# Nanobody design against ribosomal protein uL23

The target is large ribosomal subunit protein uL23 from a Planctomycetota bacterium.

Target sequence: MDPYQIVKRPLHTEKSVADRDQRHTYHFEVAPDASKEDIKKAIEKIFEVRVADVRTMSRHGKPRRSRMKLVHTSGWKKALVTLAEGDNIDLGY

Starting nanobody, numbered sequentially along the chain: EVQLVESGGGVVQPGGSLRLSCVASRIFLFFYENAWYRQTPGNQRDWLATIDHDGDLEYADSVKGRFTVSRDNAKNTVYLQMNSLRPEDTALYYCRDEDHGYWGQGTLVTVSS

All structures and outcomes here are computed, with each effect judged by comparing predicted interfaces rather than by measurement.

## The CDR1 loop

Q: What does leucine in place of the binder's Phe28 do?

A: It is predicted to impair binding. Phe28 rests against Phe47 on a target helix, whereas the leucine design has no reliable modelled position on the target. Leucine is also hydrophobic, so the loss may lie in the ring's broad, flat surface.

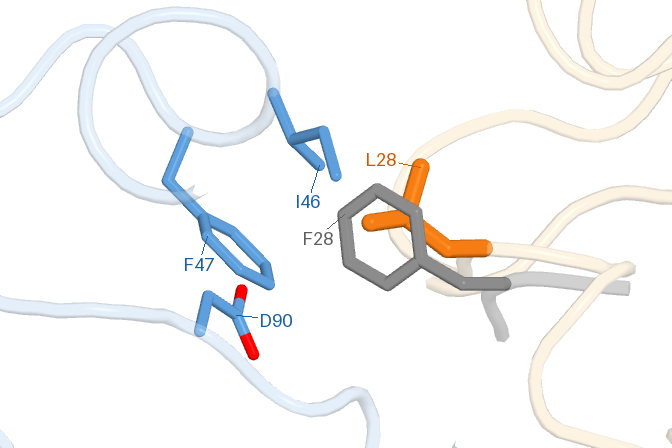
Leucine (orange) in place of binder Phe28 (gray), with target Ile46, Phe47 and Asp90 (blue). Dashes in these pictures mark polar contacts in a single prediction; the text goes by what most predictions agree on, which may be fewer bonds.

Q: How about leucine in place of the binder's Phe30?

A: This design ranks lower than the start. Phe30 lies against the target's helical residues Tyr4 and Ile46, and a smaller side chain may struggle to span them. The new complex is too uncertain to confirm that.

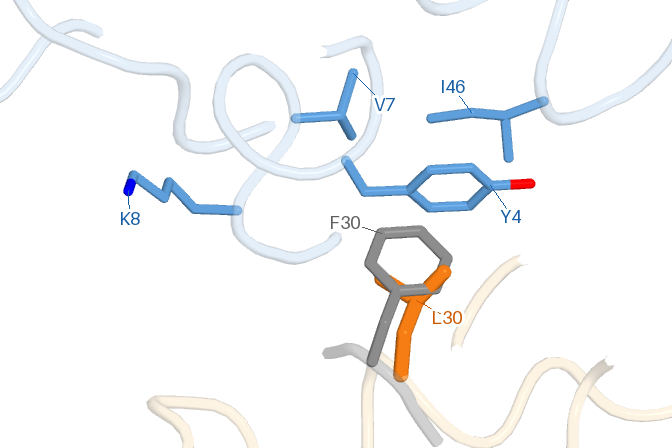
Leucine in place of binder Phe30, with target Tyr4, Val7, Lys8 and Ile46.

Q: What happens with isoleucine in place of the binder's Phe28?

A: Predicted binding is reduced, and no dependable arrangement emerges. Two aliphatic side chains now fall short of phenylalanine, suggesting that hydrophobicity alone is not enough opposite target Phe47.

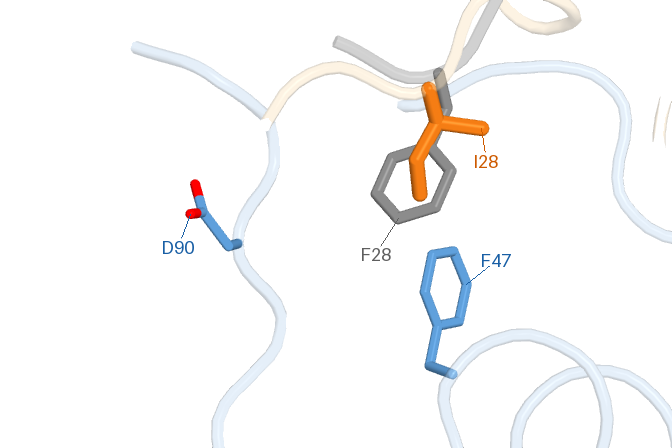
Isoleucine in place of binder Phe28, with target Phe47 and Asp90.

Q: What if valines stand in place of both Phe30 and Phe31 of the binder?

A: The design ranks far worse. Phe30 covers target Tyr4 and Ile46, while Phe31 meets Val7, Lys8, Arg9, Pro10 and Phe47. Short valines probably leave much of this surface bare, but their placement is uncertain and the two effects cannot be separated.

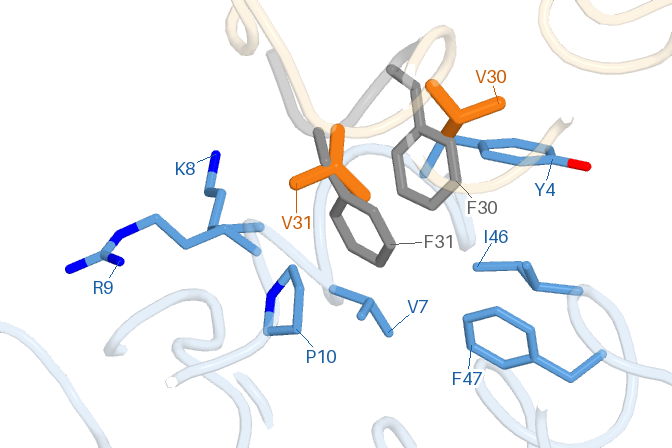
Valines in place of binder Phe30 and Phe31, laid onto the earlier design's pose, with target Tyr4, Val7, Lys8, Arg9, Pro10, Ile46 and Phe47.

Q: How does phenylalanine in place of the binder's Tyr32 fare?

A: It is expected to give a weaker binder. Tyr32 only grazes target Pro10, His12 and Tyr93, yet without its hydroxyl the complex cannot be modelled with confidence. Those faint contacts do not explain the loss.

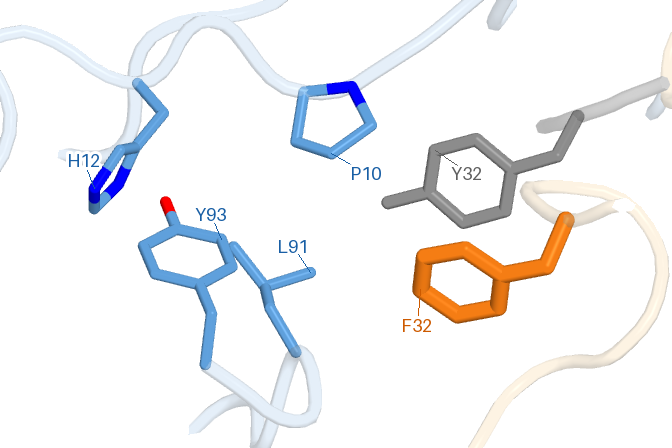
Phenylalanine in place of binder Tyr32, with target Pro10, His12, Leu91 and Tyr93.

Q: What comes of tyrosine in place of the binder's Phe28?

A: Predicted binding is improved, and this design becomes the current lead. Tyrosine keeps the ring against target Phe47, consistent with an aromatic preference here. Its hydroxyl gains no identified partner, so the advantage over phenylalanine is unexplained.

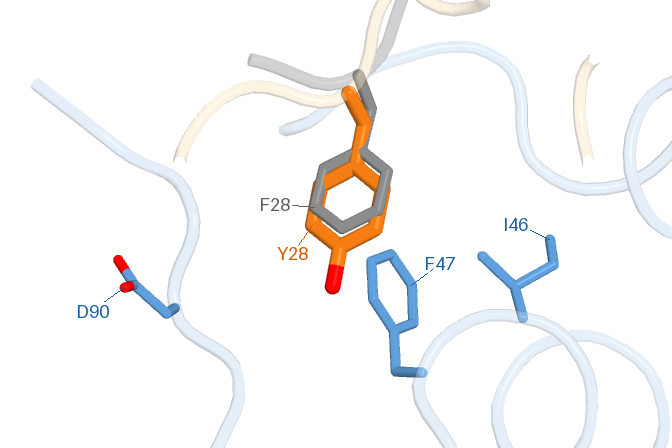
Tyrosine in place of binder Phe28, with target Ile46, Phe47 and Asp90.

Q: With Tyr28 retained, what does leucine in place of the binder's Phe31 do?

A: The design ranks higher and takes over as the current lead. Phe31 touches the target's Val7, Lys8, Arg9, Pro10, Phe28 and Phe47; leucine keeps only Pro10 and Phe47. Elsewhere, though, binder Phe30 gains target Val7, binder Tyr32 settles against Pro10, and His100 in CDR3 forms a hydrogen bond to the backbone of target Leu91. The smaller side chain may let its neighbours seat more closely.

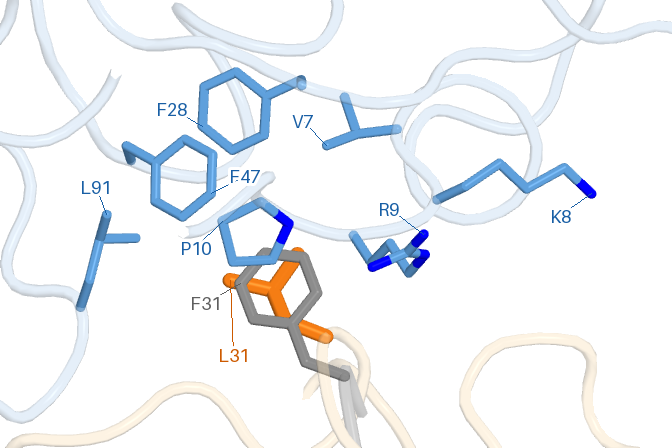
Leucine in place of binder Phe31, with target Val7, Lys8, Arg9, Pro10, Phe28, Phe47 and Leu91.

Q: What about methionine in place of the binder's Tyr28?

A: It ranks worse than the current lead. Methionine leans on target Ile46 instead of Phe47, and binder Phe30 loses target Val7. A new hydrogen bond from binder Asp52 to target Ser66 apparently cannot compensate. Again, a ring seems the better partner for Phe47.

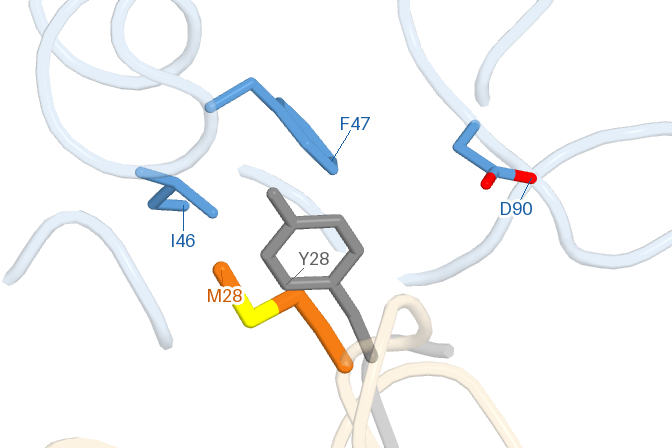
Methionine in place of binder Tyr28, with target Ile46, Phe47 and Asp90.

## Positions 102 and 32, in CDR3 and CDR1

Q: What is the effect of tryptophan in place of the binder's Tyr102?

A: The mutation is predicted to impair binding. Tyr102 hydrogen-bonds to the backbone of Gly92, in the target's C-terminal loop. Tryptophan lies against that glycine without making the bond, so extra ring surface seems a poor exchange for a well-placed polar group.

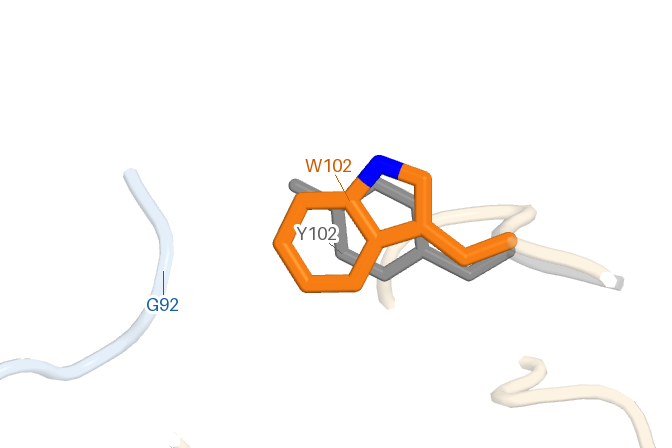
Tryptophan in place of binder Tyr102, with target Gly92.

Q: And methionine in place of the binder's Tyr32?

A: Predicted binding is greatly reduced. In the current lead, Tyr32 presses on target Pro10 and hydrogen-bonds to the Leu91 backbone, whereas methionine merely brushes Leu91. Binder His53 also loses target Arg9, although His100 gains a bond to the backbone of target Gly92. A flexible chain probably cannot bridge Pro10 and the loop as a rigid ring does.

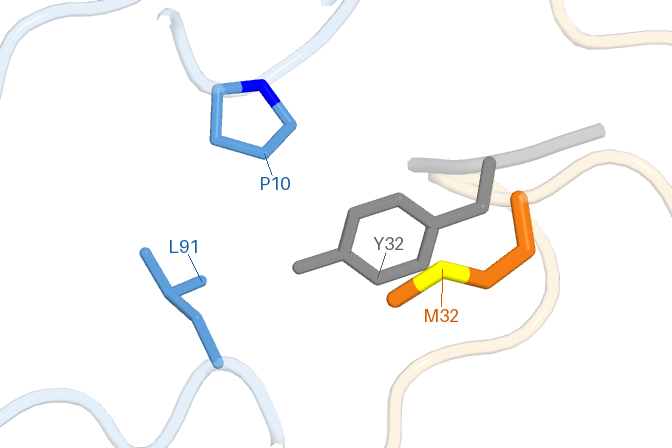
Methionine in place of binder Tyr32, with target Pro10 and Leu91.

Q: How does glutamate in place of the binder's Tyr102 compare?

A: The design ranks lower. The bond to target Gly92 disappears, and glutamate finds no lasting contact. Polarity alone seems insufficient: glutamate is shorter than tyrosine and, when charged, cannot donate a hydrogen bond.

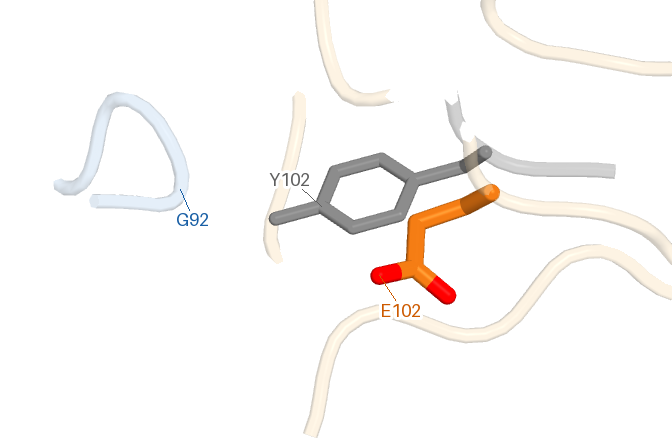
Glutamate in place of binder Tyr102, with target Gly92.

Q: What follows from valine in place of the binder's Tyr32?

A: A weaker binder is expected. Valine holds neither target Pro10 nor Leu91, probably because it is too short. As with methionine, binder His53 loses target Arg9, hinting that the ring at 32 helps position CDR2.

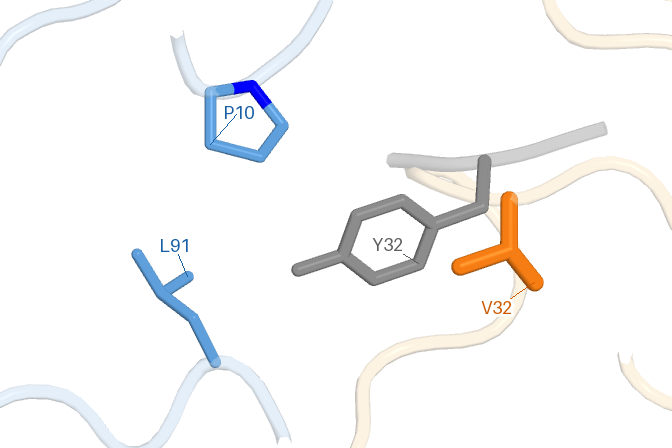
Valine in place of binder Tyr32, with target Pro10 and Leu91.

## The CDR2 loop

Q: What happens with asparagine in place of Asp52 and threonine in place of His53 in the binder?

A: The pair is predicted to improve binding, and both mutations enter the current lead. Neither aspartate nor asparagine at 52 contacts the target consistently. His53 rests on Arg9 in a target strand, while threonine only skims Lys8 and Arg9. These contacts do not account for the gain, and neither mutation can be credited alone.

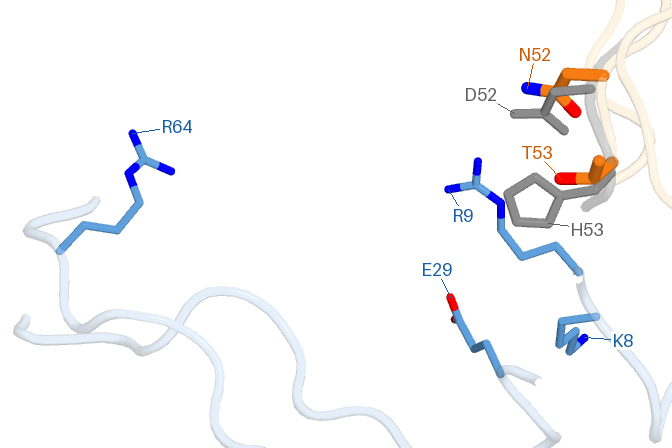
Asparagine and threonine in place of binder Asp52 and His53, with target Lys8, Arg9, Glu29 and Arg64.

Q: What does leucine in place of the binder's Thr53 bring?

A: It ranks worse than the current lead. Threonine's light touch on target Lys8 and Arg9 shrinks to a light touch on Arg9 alone. A small polar residue may suit this charged edge better than a larger hydrophobic one, though such weak contacts are thin evidence.

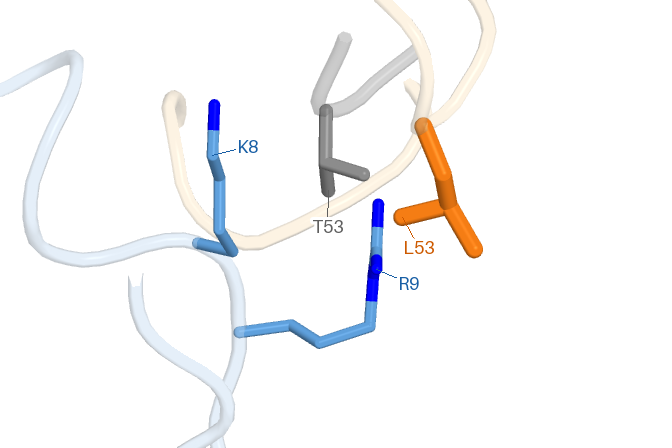
Leucine in place of binder Thr53, with target Lys8 and Arg9.

## Across CDR1 and CDR3

Q: How does the binder fare with isoleucine in place of Tyr28 and asparagine in place of His100?

A: It ranks far lower. In the current lead, Tyr28 meets target Phe47, while His100 bonds to the Leu91 backbone and lies against Gly92 and Tyr93. The new design has no trustworthy placement. Isoleucine at 28 is already unfavorable in the starting design, so the cost of asparagine itself is unknown.

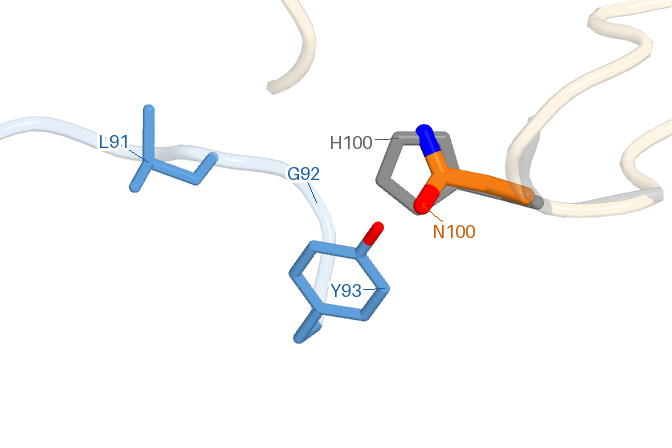
Asparagine in place of binder His100, laid onto the earlier design's pose, with target Leu91, Gly92 and Tyr93.

Q: What about glycine in place of Tyr28 together with tyrosine in place of Leu31 in the binder?

A: Predicted binding is sharply reduced. Both original residues touch target Phe47, and Leu31 also meets Pro10. Glycine removes a side chain altogether, and tyrosine may crowd position 31. Either could contribute, and the modelled complex is too uncertain to say more.

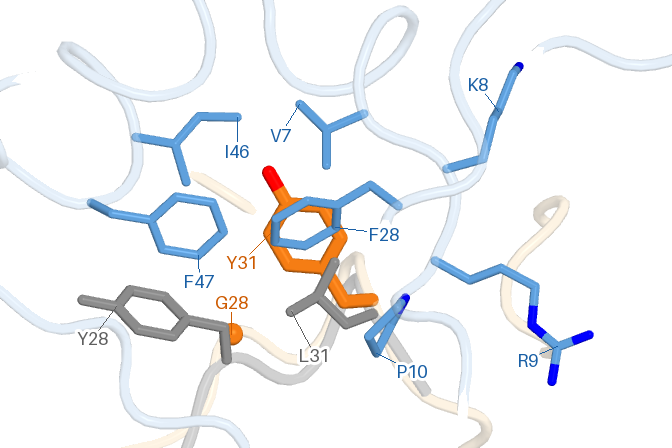
Glycine and tyrosine in place of binder Tyr28 and Leu31, laid onto the earlier design's pose, with target Val7, Lys8, Arg9, Pro10, Phe28, Ile46 and Phe47.

Q: What does tryptophan in place of the binder's Tyr32 do?

A: Predicted binding is essentially unchanged, and the current lead keeps tyrosine. Tryptophan gives up the hydrogen bond to target Leu91 but lies against Pro10, His12 and Leu91. Its wider surface plausibly offsets the lost bond, something phenylalanine's smaller ring may be unable to do.

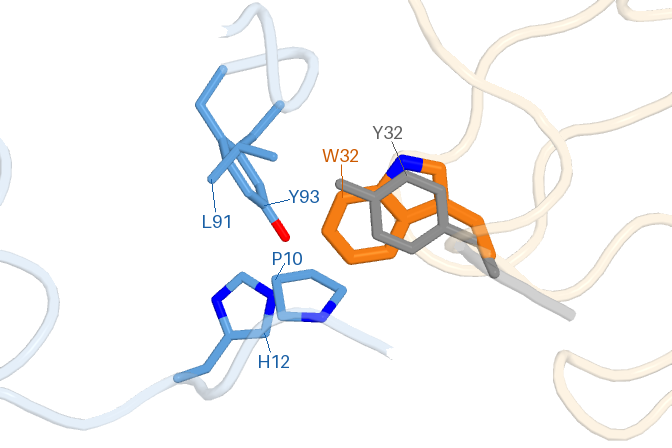
Tryptophan in place of binder Tyr32, with target Pro10, His12, Leu91 and Tyr93.

Q: What results from alanine in place of Tyr32 and isoleucine in place of His100 in the binder?

A: The design is expected to be a much weaker binder. Neither new residue keeps a stable contact, so their hold on target Pro10 and the stretch from Leu91 to Tyr93 is gone, including both backbone hydrogen bonds. Binder Phe30 also loses target Phe47, and binder Tyr102 loses its bond to Gly92. A new contact between binder Glu33 and target Arg67 suggests a shifted interface. The two mutations' shares cannot be separated.

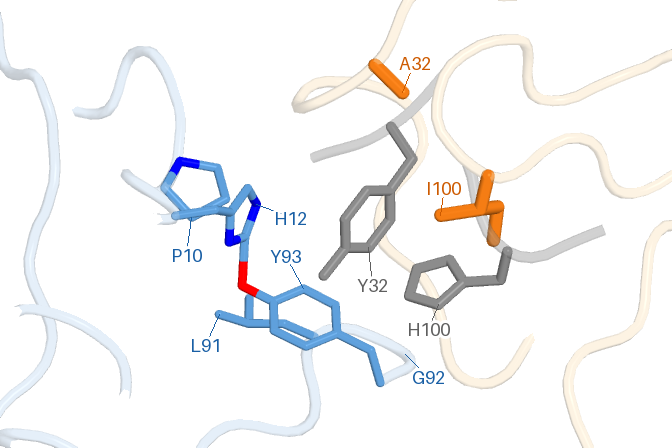
Alanine and isoleucine in place of binder Tyr32 and His100, with target Pro10, His12, Leu91, Gly92 and Tyr93.

## The whole interface

The best design overall carries Tyr28, Leu31, Asn52 and Thr53. It ranks far better than the start, and its predicted interface is moderately confident.

Final sequence: EVQLVESGGGVVQPGGSLRLSCVASRIYLFLYENAWYRQTPGNQRDWLATINTDGDLEYADSVKGRFTVSRDNAKNTVYLQMNSLRPEDTALYYCRDEDHGYWGQGTLVTVSS

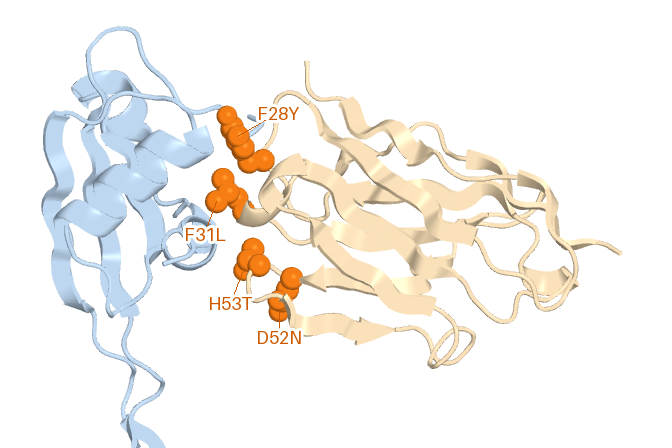
The final complex, with the target in pale blue, the binder in pale orange and side chains that differ from the start as orange spheres.

Against the target's hydrophobic patch, the predictions favor a closely fitted CDR1. Binder position 28 does best with a ring, preferably tyrosine, against target Phe47. Phenylalanine at 30 covers target Tyr4, Val7, Ile46 and Phe47. At 31, leucine meets target Pro10 and Phe47 and is preferred to the bulkier phenylalanine.

Along the target's C-terminal loop, they favor rings that can hydrogen-bond to the backbone: binder Tyr32 and His100 to Leu91, and Tyr102 to Gly92. Tyr32 also covers target Pro10, and tryptophan does about as well there. His100 is changed only alongside other mutations, so its individual importance is less certain.

In CDR2, the predictions favor Asn52 and Thr53 as a pair. Binder Arg26 forms a salt bridge with target Asp90, Ile27 touches Gly92, and framework Asn73 touches Tyr4, but no design tests alternatives at these positions.

The predictions argue against aliphatic side chains at binder position 28, leucine at 30 or 53, phenylalanine, methionine or valine at 32, and tryptophan or glutamate at 102.